A minibinder against an acetyltransferase domain from Flavobacteriales

A glycine lay at the center of the site, in a strand where the lack of a side chain left the backbone open to a partner. It belonged to an N-acetyltransferase domain-containing protein from Flavobacteriales, the target of an 83-residue minibinder. The structures and binding outcomes described here were all predictions, with no experimental measurement behind them.

Target sequence: MKFENNRSGNGGVLTLNNEVKEVGRLTYTIFPEDQKLIISFVLVHPEFEGRGMGKYLVEEAIKFARENNWNVYPHCSYARAVMMRMNDVEDIFLRN

Starting binder sequence: QVEREVFEIKKKNFEELPFEGLPPYFKKIDFSKVAKVEIDRYLRGNEIEYEVKLETTDGNVYYFMLNEKQYKIFKKLVEENSQ

Backbone model:
């Protein structure tokens, strides 16, 4: 499986793809002046649900934020639940 | 399933949104530069979720989620500015 990050300025879409089709996607908005990435929406297509694909998308968004020295605000409740269960995100996790 | 509404923004009365009922980070978006709004409607279990994509004249996109109450407020404002 491969990630693609389709950024256009202050926002974009991370897609997770297998060899045939898109497995899921995560949309985000960035406020670089605030060093903040907002996870807006996480979607896993129905045939791939229940396999941890949404967690992989959130982890990739966090990797992207770390590469750019941004903190992460999970506006999406799914992304918030994933981040609440991670052990290694206290340094970047914006709860408010 | 996605249902998409597309609005071309034509008026400047949209420069500052009232923030009551909308997410606070809207204040950081320069709405005077917004040229196009897409609103995607997702049915997720028993809930309807609305994803907004804003496209600006300076090449930025912004993505955010609205609940139904926020969607009704935002859609009215967008319609008023798209004629």
């Amino acid at each position: 499986m491969k990630f693609e990050n389709n950024r256009s300025g202050n926002g974009g879409v991370l897609t997770l793809n297998n060899e045939v089709k898109e497995v899921g996607r995560l949309t985000y908005t960035i406020f670089p002046e605030d060093q903040k990435l907002i996870i807006s929406f996480v979607l896993v297509h129905p045939e791939f649900e229940g396999r941890g694909m949404g967690k992989y998308l959130v982890e990739e968004a966090i990797k992207f934020a770390r590469e750019n020295n941004w903190n992460v605000y999970p506006h999406c409740s799914y992304a918030r639940a994933v981040m609440m269960r991670m052990n290694d995100v206290e340094d970047i996790f914006l709860r408010n | 399933q996605v249902e998409r509404e597309v609005f071309e923004i034509k008026k400047k009365n949209f420069e500052e949104l009232p923030f009551e009922g909308l997410p606070p980070y809207f204040k950081k978006i320069d709405f005077s530069k917004v040229a196009k709004v897409e609103i995607d409607r997702y049915l997720r279990g028993n809930e309807i979720e609305y994803e907004v994509k804003l496209e600006t004249t300076d090449g930025n996109v912004y993505y955010f989620m609205l609940n139904e109450k926020q969607y009704k407020i935002f859609k009215k404002l967008v319609e008023e500015n798209s004629q």

The glycine was target G12, and binder Y63 lay against it and target V13 and T27. Y63 belonged to the binder's fourth strand, which ran from target S8 and N10 toward S40 and F41. The binder's second and third strands also met F41, while a loop covered target F31, I38 and H75. This starting binder served as the current lead until a design outranked it.

The first design combined R44Y, E49R, N60Q and Y63H, and was expected to weaken the complex greatly. In the fourth strand, H63 lost tyrosine's contact with target V13 and its backbone hydrogen bond to S40, while Q60 no longer packed against target G9 and N10. Y44 added contact with target L43, and R49 made no lasting contact. Backbone bonds to target S8 also disappeared, suggesting a loosened strand. The starting binder remained the current lead.

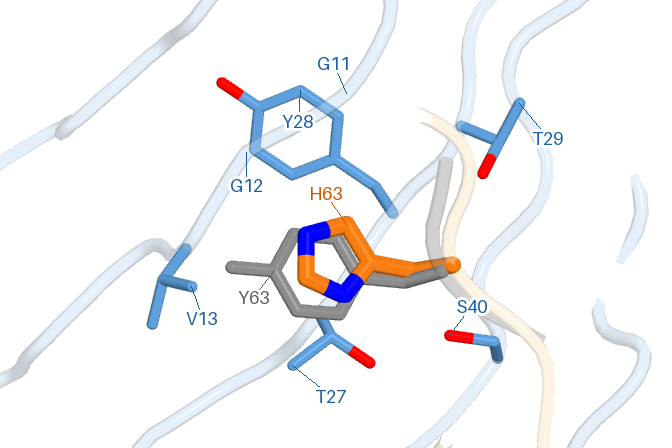
Y63H is shown beside target G12, V13 and T27, with the old side chain gray, the new one orange and target residues blue. Dashes in these pictures mark polar contacts in a single prediction; only those that persist from model to model count as bonds in the text.

The effect of Y25F, F26L, T57I and Y63F was predicted to be favorable for binding. Loop residue F25 gave up tyrosine's hydrogen bond to target H75 but stayed against F31, I38 and H75. F63 kept the earlier contacts and added target G11. Positions 26 and 57 lay outside the interface. Neither hydroxyl seemed necessary, although no single substitution could be credited. All four were carried forward in the current lead.

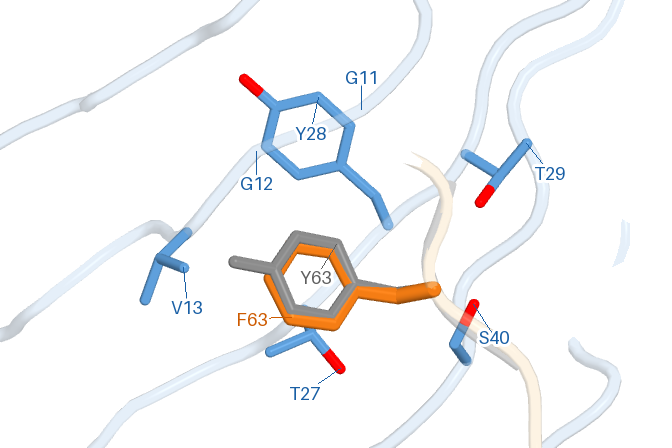
Y63F is shown with target G11, G12, V13 and T27.

Relative to the current lead, M65V alone made a better predicted binder. Methionine, in the fourth strand, had rested on target F41. Valine instead packed against target H75 and formed a backbone hydrogen bond to it, while binder P23 also reached H75. A short, branched side chain suits a strand and may have let the backbone approach more closely. The substitution was kept.

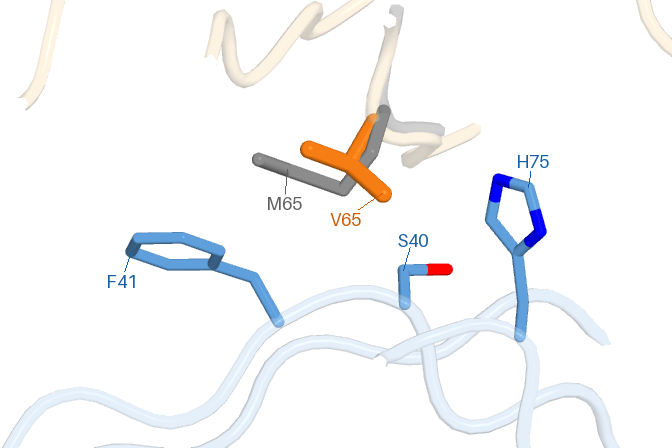
M65V is shown with target S40, F41 and H75.

Following N13G, K27P, K36R and E55T, the target was predicted to be bound better still. Binder positions 13 and 27 lay in loops, and 36 and 55 in strands. None touched the target consistently before or after, so the contacts did not explain the gain. Glycine and proline may have suited the loops, and threonine its strand. This design became the current lead.

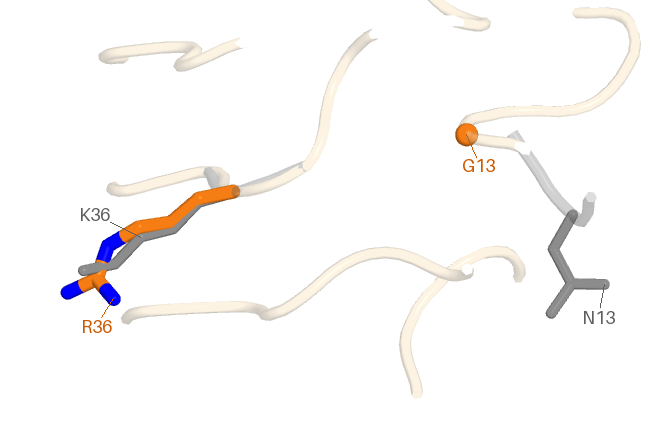
N13G and K36R are shown with the old binder laid onto the new pose and no target residue near enough to draw.

Y42F, R44S, E49V and F64G together were expected to weaken the complex. F42 and V49 still met target F41, but S44 lost arginine's packing on that ring and its hydrogen bond to the target V42 backbone. Serine was probably too short to reach. G64, like the phenylalanine before it, only grazed the target, and binder V65 lost its bond to H75. The design was set aside.

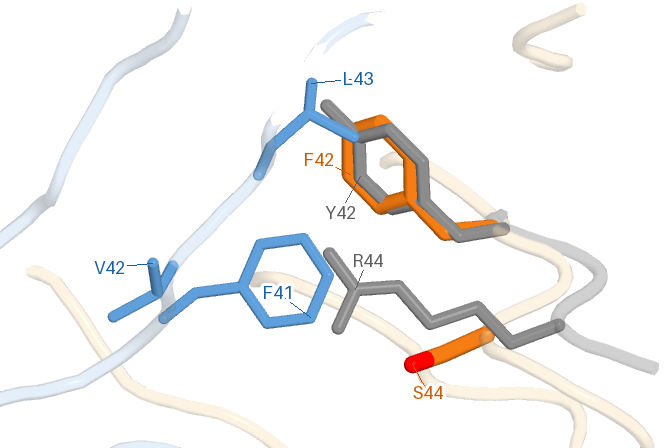
Y42F and R44S are shown with target F41, V42 and L43.

The computed effect of Y42K, R44L, E49M and V61L was unfavorable for binding. K42 and M49 maintained contact with target F41, and L61 kept its backbone bonds to target S8 and G11. L44, whose side chain cannot donate a hydrogen bond, left target F41 and V42 for Y78. Binder V65 again lost its bond to H75. These losses plausibly outweighed small gains elsewhere, and the current lead stood.

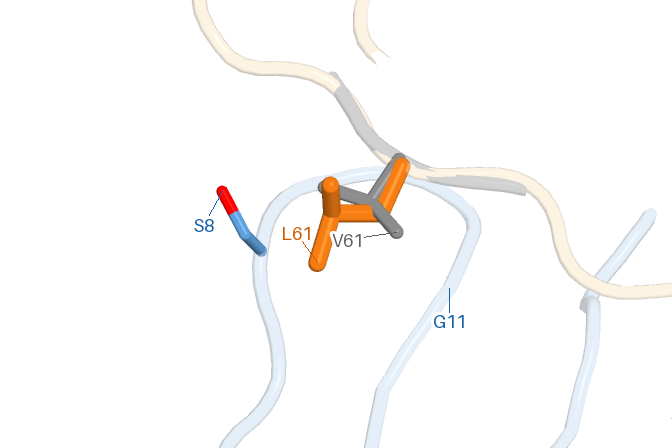
V61L is shown with target S8 and G11.

Compared with the current lead, F63R made a far poorer predicted binder. Arginine touched the same target residues, G12, V13 and T27, and preserved the backbone bonds to T29 and S40. Nearby, however, binder E51 lost its packing on target T27 and F41, and V65 its packing on H75. A flexible, charged chain was probably a poor replacement for a flat ring over exposed backbone. F63 was retained.

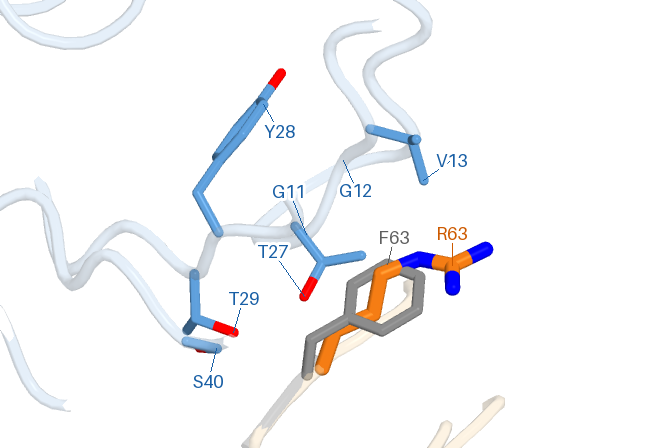
F63R is shown with target G12, V13 and T27.

After Y62R, the target was predicted to be bound far more weakly. In the current lead, this fourth-strand tyrosine hydrogen-bonded to target N10 and packed against N10, T29 and F31. Arginine kept only the packing on N10, and binder N60 lost its hold on that residue too. The tyrosine apparently both bridged the target's loop and sheet and steadied its neighbor, and it stayed in place.

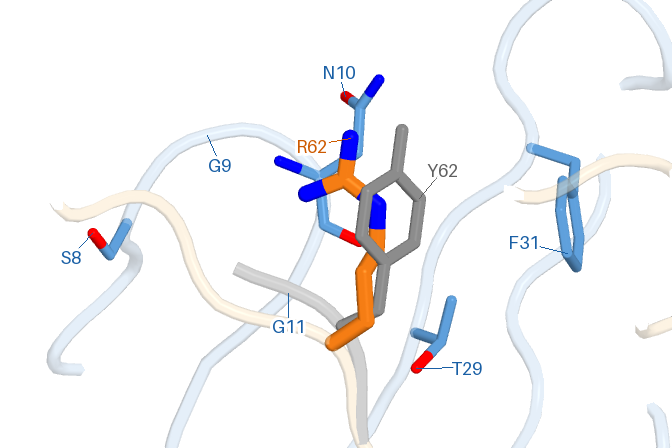
Y62R is shown with target N10, T29 and F31.

F25L, I29L, R44S and N60Y were expected to weaken the complex severely. In the binder loop, L25 shifted from target I38 and H75 toward D34 and K36, and L29 lost target F31. S44 again fell short of the target, while Y60 gave up asparagine's hydrogen bonds to N10. Because several patches suffered together, the cost could not be apportioned. None of these substitutions was kept.

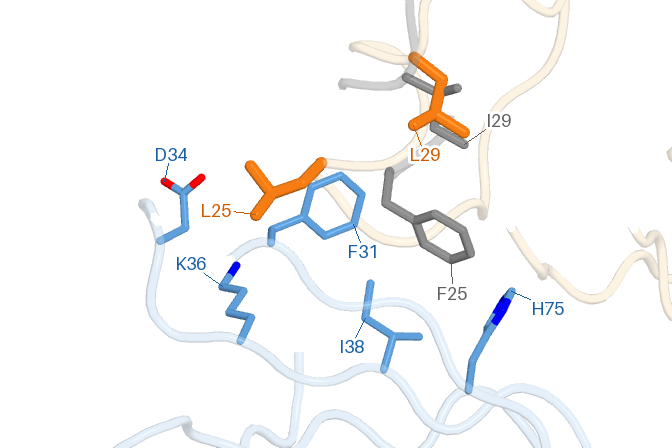
F25L and I29L are shown with target F31, I38 and H75.

For K28W, R44Y, V61L and Y62R, the predicted effect on binding was strongly unfavorable. No reliable arrangement of the complex emerged, so new contacts could not be read. The substitutions removed the salt bridge from binder K28 to target D34, and included Y62R, which had already been costly alone. The current lead was unchanged.

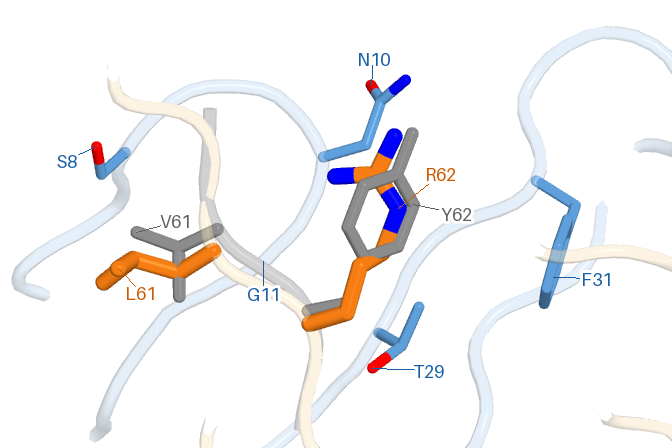
V61L and Y62R are shown with target S8, N10, T29 and F31.

Against the current lead, P23F, F25Y, E49Y and E51K gave a much poorer predicted binder. Y25 restored the hydrogen bond to target H75, but F23 lost proline's contact there and Y49 left target F41. In the third strand, K51 lost glutamate's hydrogen bond and packing with target T27. Two larger rings had thus brought less contact, and the design was dropped.

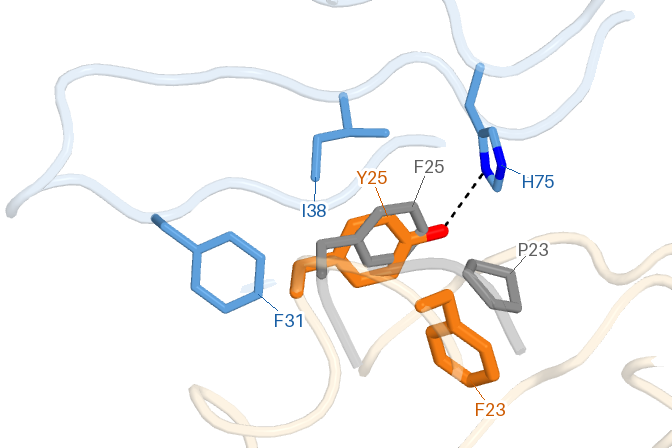
F25Y and P23F are shown with target F31, I38 and H75.

With F25D, Y42W, E49D and F63Y, much weaker binding was predicted. D25 formed a salt bridge with target K36, but sat near the like-charged D34 and abandoned I38 and H75. W42 added target L43, D49 stayed on F41, and Y63 kept phenylalanine's contacts. Placing a charge on the largely nonpolar patch around target F31 was one plausible cost. The current lead was retained.

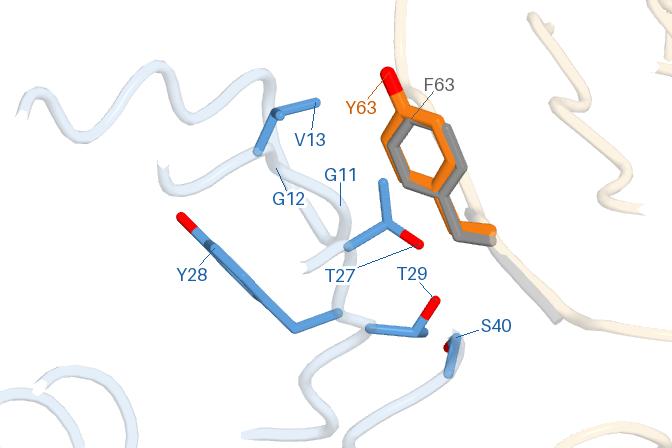
F63Y is shown with target G11, G12, V13 and T27.

P23L, Y42H, V61Y and F64L were expected to leave the complex far weaker. L23 only brushed target H75, H42 stayed on F41, Y61 preserved the backbone bonds to S8 and G11, and L64 remained marginal. Elsewhere, binder E51 traded target T27 for a salt bridge with target R25, and V65 lost its bond to H75, hinting at a shifted fit. The design was not pursued.

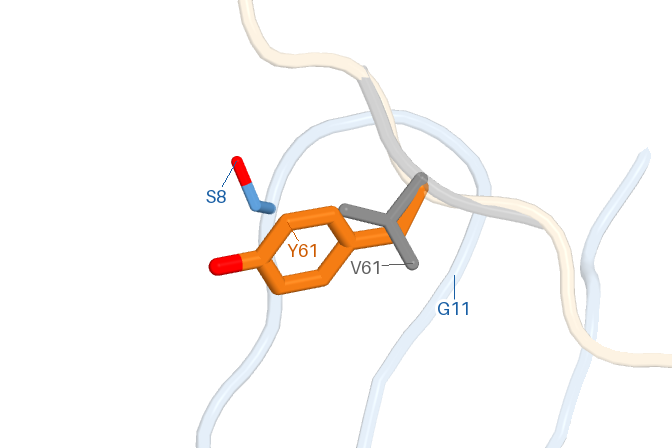
V61Y is shown with target S8 and G11.

The modelled effect of V65E alone was unfavorable for binding. In the current lead, valine lay against both target F41 and H75. Glutamate kept the backbone bond to H75 but packed against neither ring. Together with the earlier methionine, this suggested that the position preferred a compact nonpolar group to a longer chain. V65 was kept.

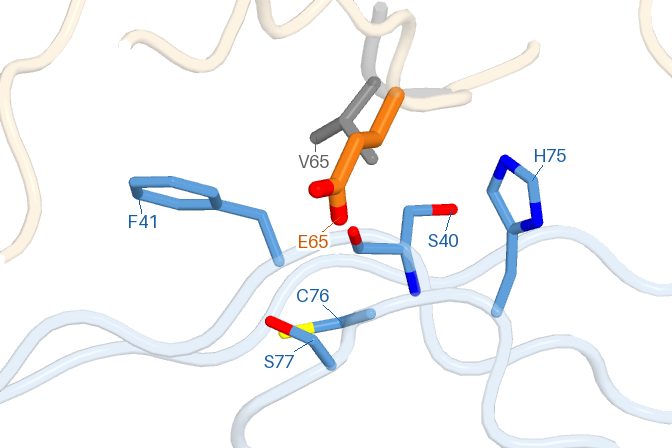
V65E is shown with target S40, F41 and H75.

Relative to the current lead, I29V, Y42H, E51D and F63Y made a far poorer predicted binder. V29 scarcely reached target F31, and D51 lost target T27, each being a carbon shorter than its predecessor. H42 and Y63 preserved their contacts, but binder R44 moved off target F41 and V65 lost its bond to H75. Reach may have mattered even where chemistry was conserved. The design was discarded.

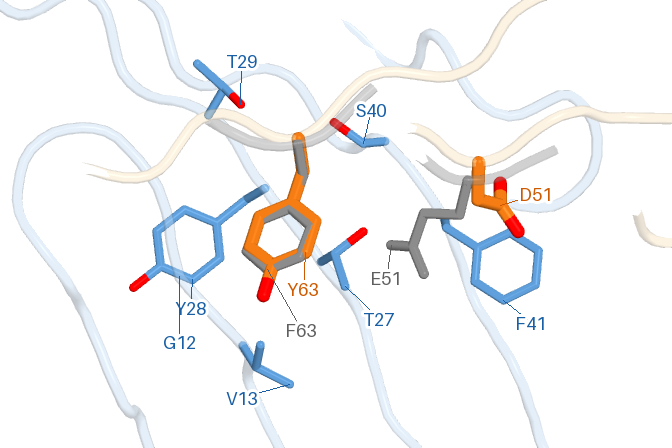
F63Y and E51D are shown with target G12, V13, T27 and F41.

Following K28M, E51Q, F63L and F64L, the target was predicted to be bound much less well. The complex could not be placed with confidence, so any explanation was tentative. The binder had lost the charge that paired with target D34, the carboxylate beside target T27 and the ring over target G12. The current lead stood.

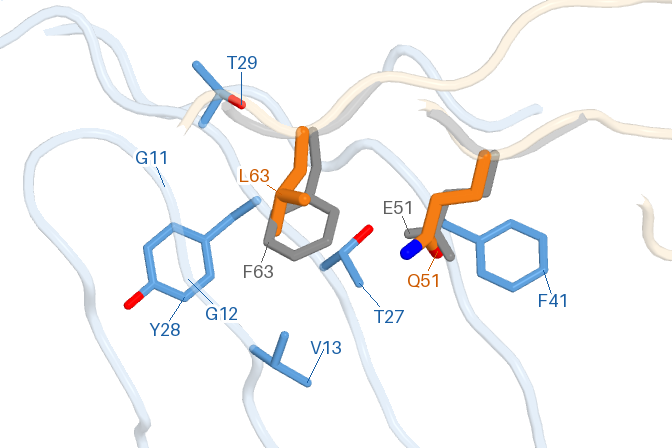
F63L and E51Q are shown with target G12, V13, T27 and F41.

G13S, E16K, P18A and V65G were expected to weaken the complex. The first three lay in binder loop positions away from the target. G65 kept the backbone bond to target H75 but had no side chain to meet F41 or H75. This echoed the packing lost with glutamate, although the loop substitutions could have contributed. The design was not adopted.

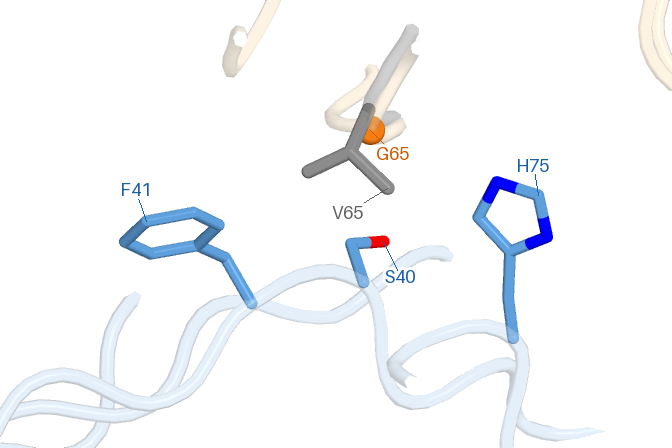
V65G is shown with target S40, F41 and H75.

The best design overall was therefore the fourth, carrying N13G, Y25F, F26L, K27P, K36R, E55T, T57I, Y63F and M65V. It was predicted to bind far better than the starting binder, through a confidently modelled interface.

Final binder sequence: QVEREVFEIKKKGFEELPFEGLPPFLPKIDFSKVARVEIDRYLRGNEIEYEVKLTTIDGNVYFFVLNEKQYKIFKKLVEENSQ

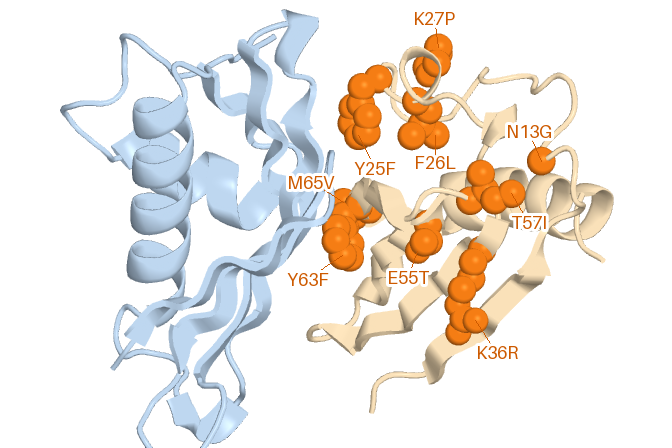
The final complex is shown with the target pale blue, the binder pale orange and the side chains that differ from the start as orange spheres.

The predictions favored a binder strand held by backbone hydrogen bonds to target S8, G11, T29, S40 and H75. Single substitutions gave the clearest guidance on its side chains: tyrosine at 62 to span target N10, T29 and F31, an uncharged ring such as phenylalanine at 63 to cover G12, V13 and T27, and compact, nonpolar valine at 65 between F41 and H75. Arginine at 62 or 63, and glutamate at 65, were changes to avoid.

The remaining preferences came from combined substitutions and were less certain. They pointed to binder P23 against target H75, F25 and I29 on the patch around F31, and K28 paired with D34. Binder N60 supplied hydrogen bonds to target N10, while R44 and E51 had the length to pack on F41 and bond to V42 and T27, respectively. The predictions generally disfavored shortening these side chains or putting a charge at 25, and a new salt bridge did not rescue designs that had lost their close fit elsewhere.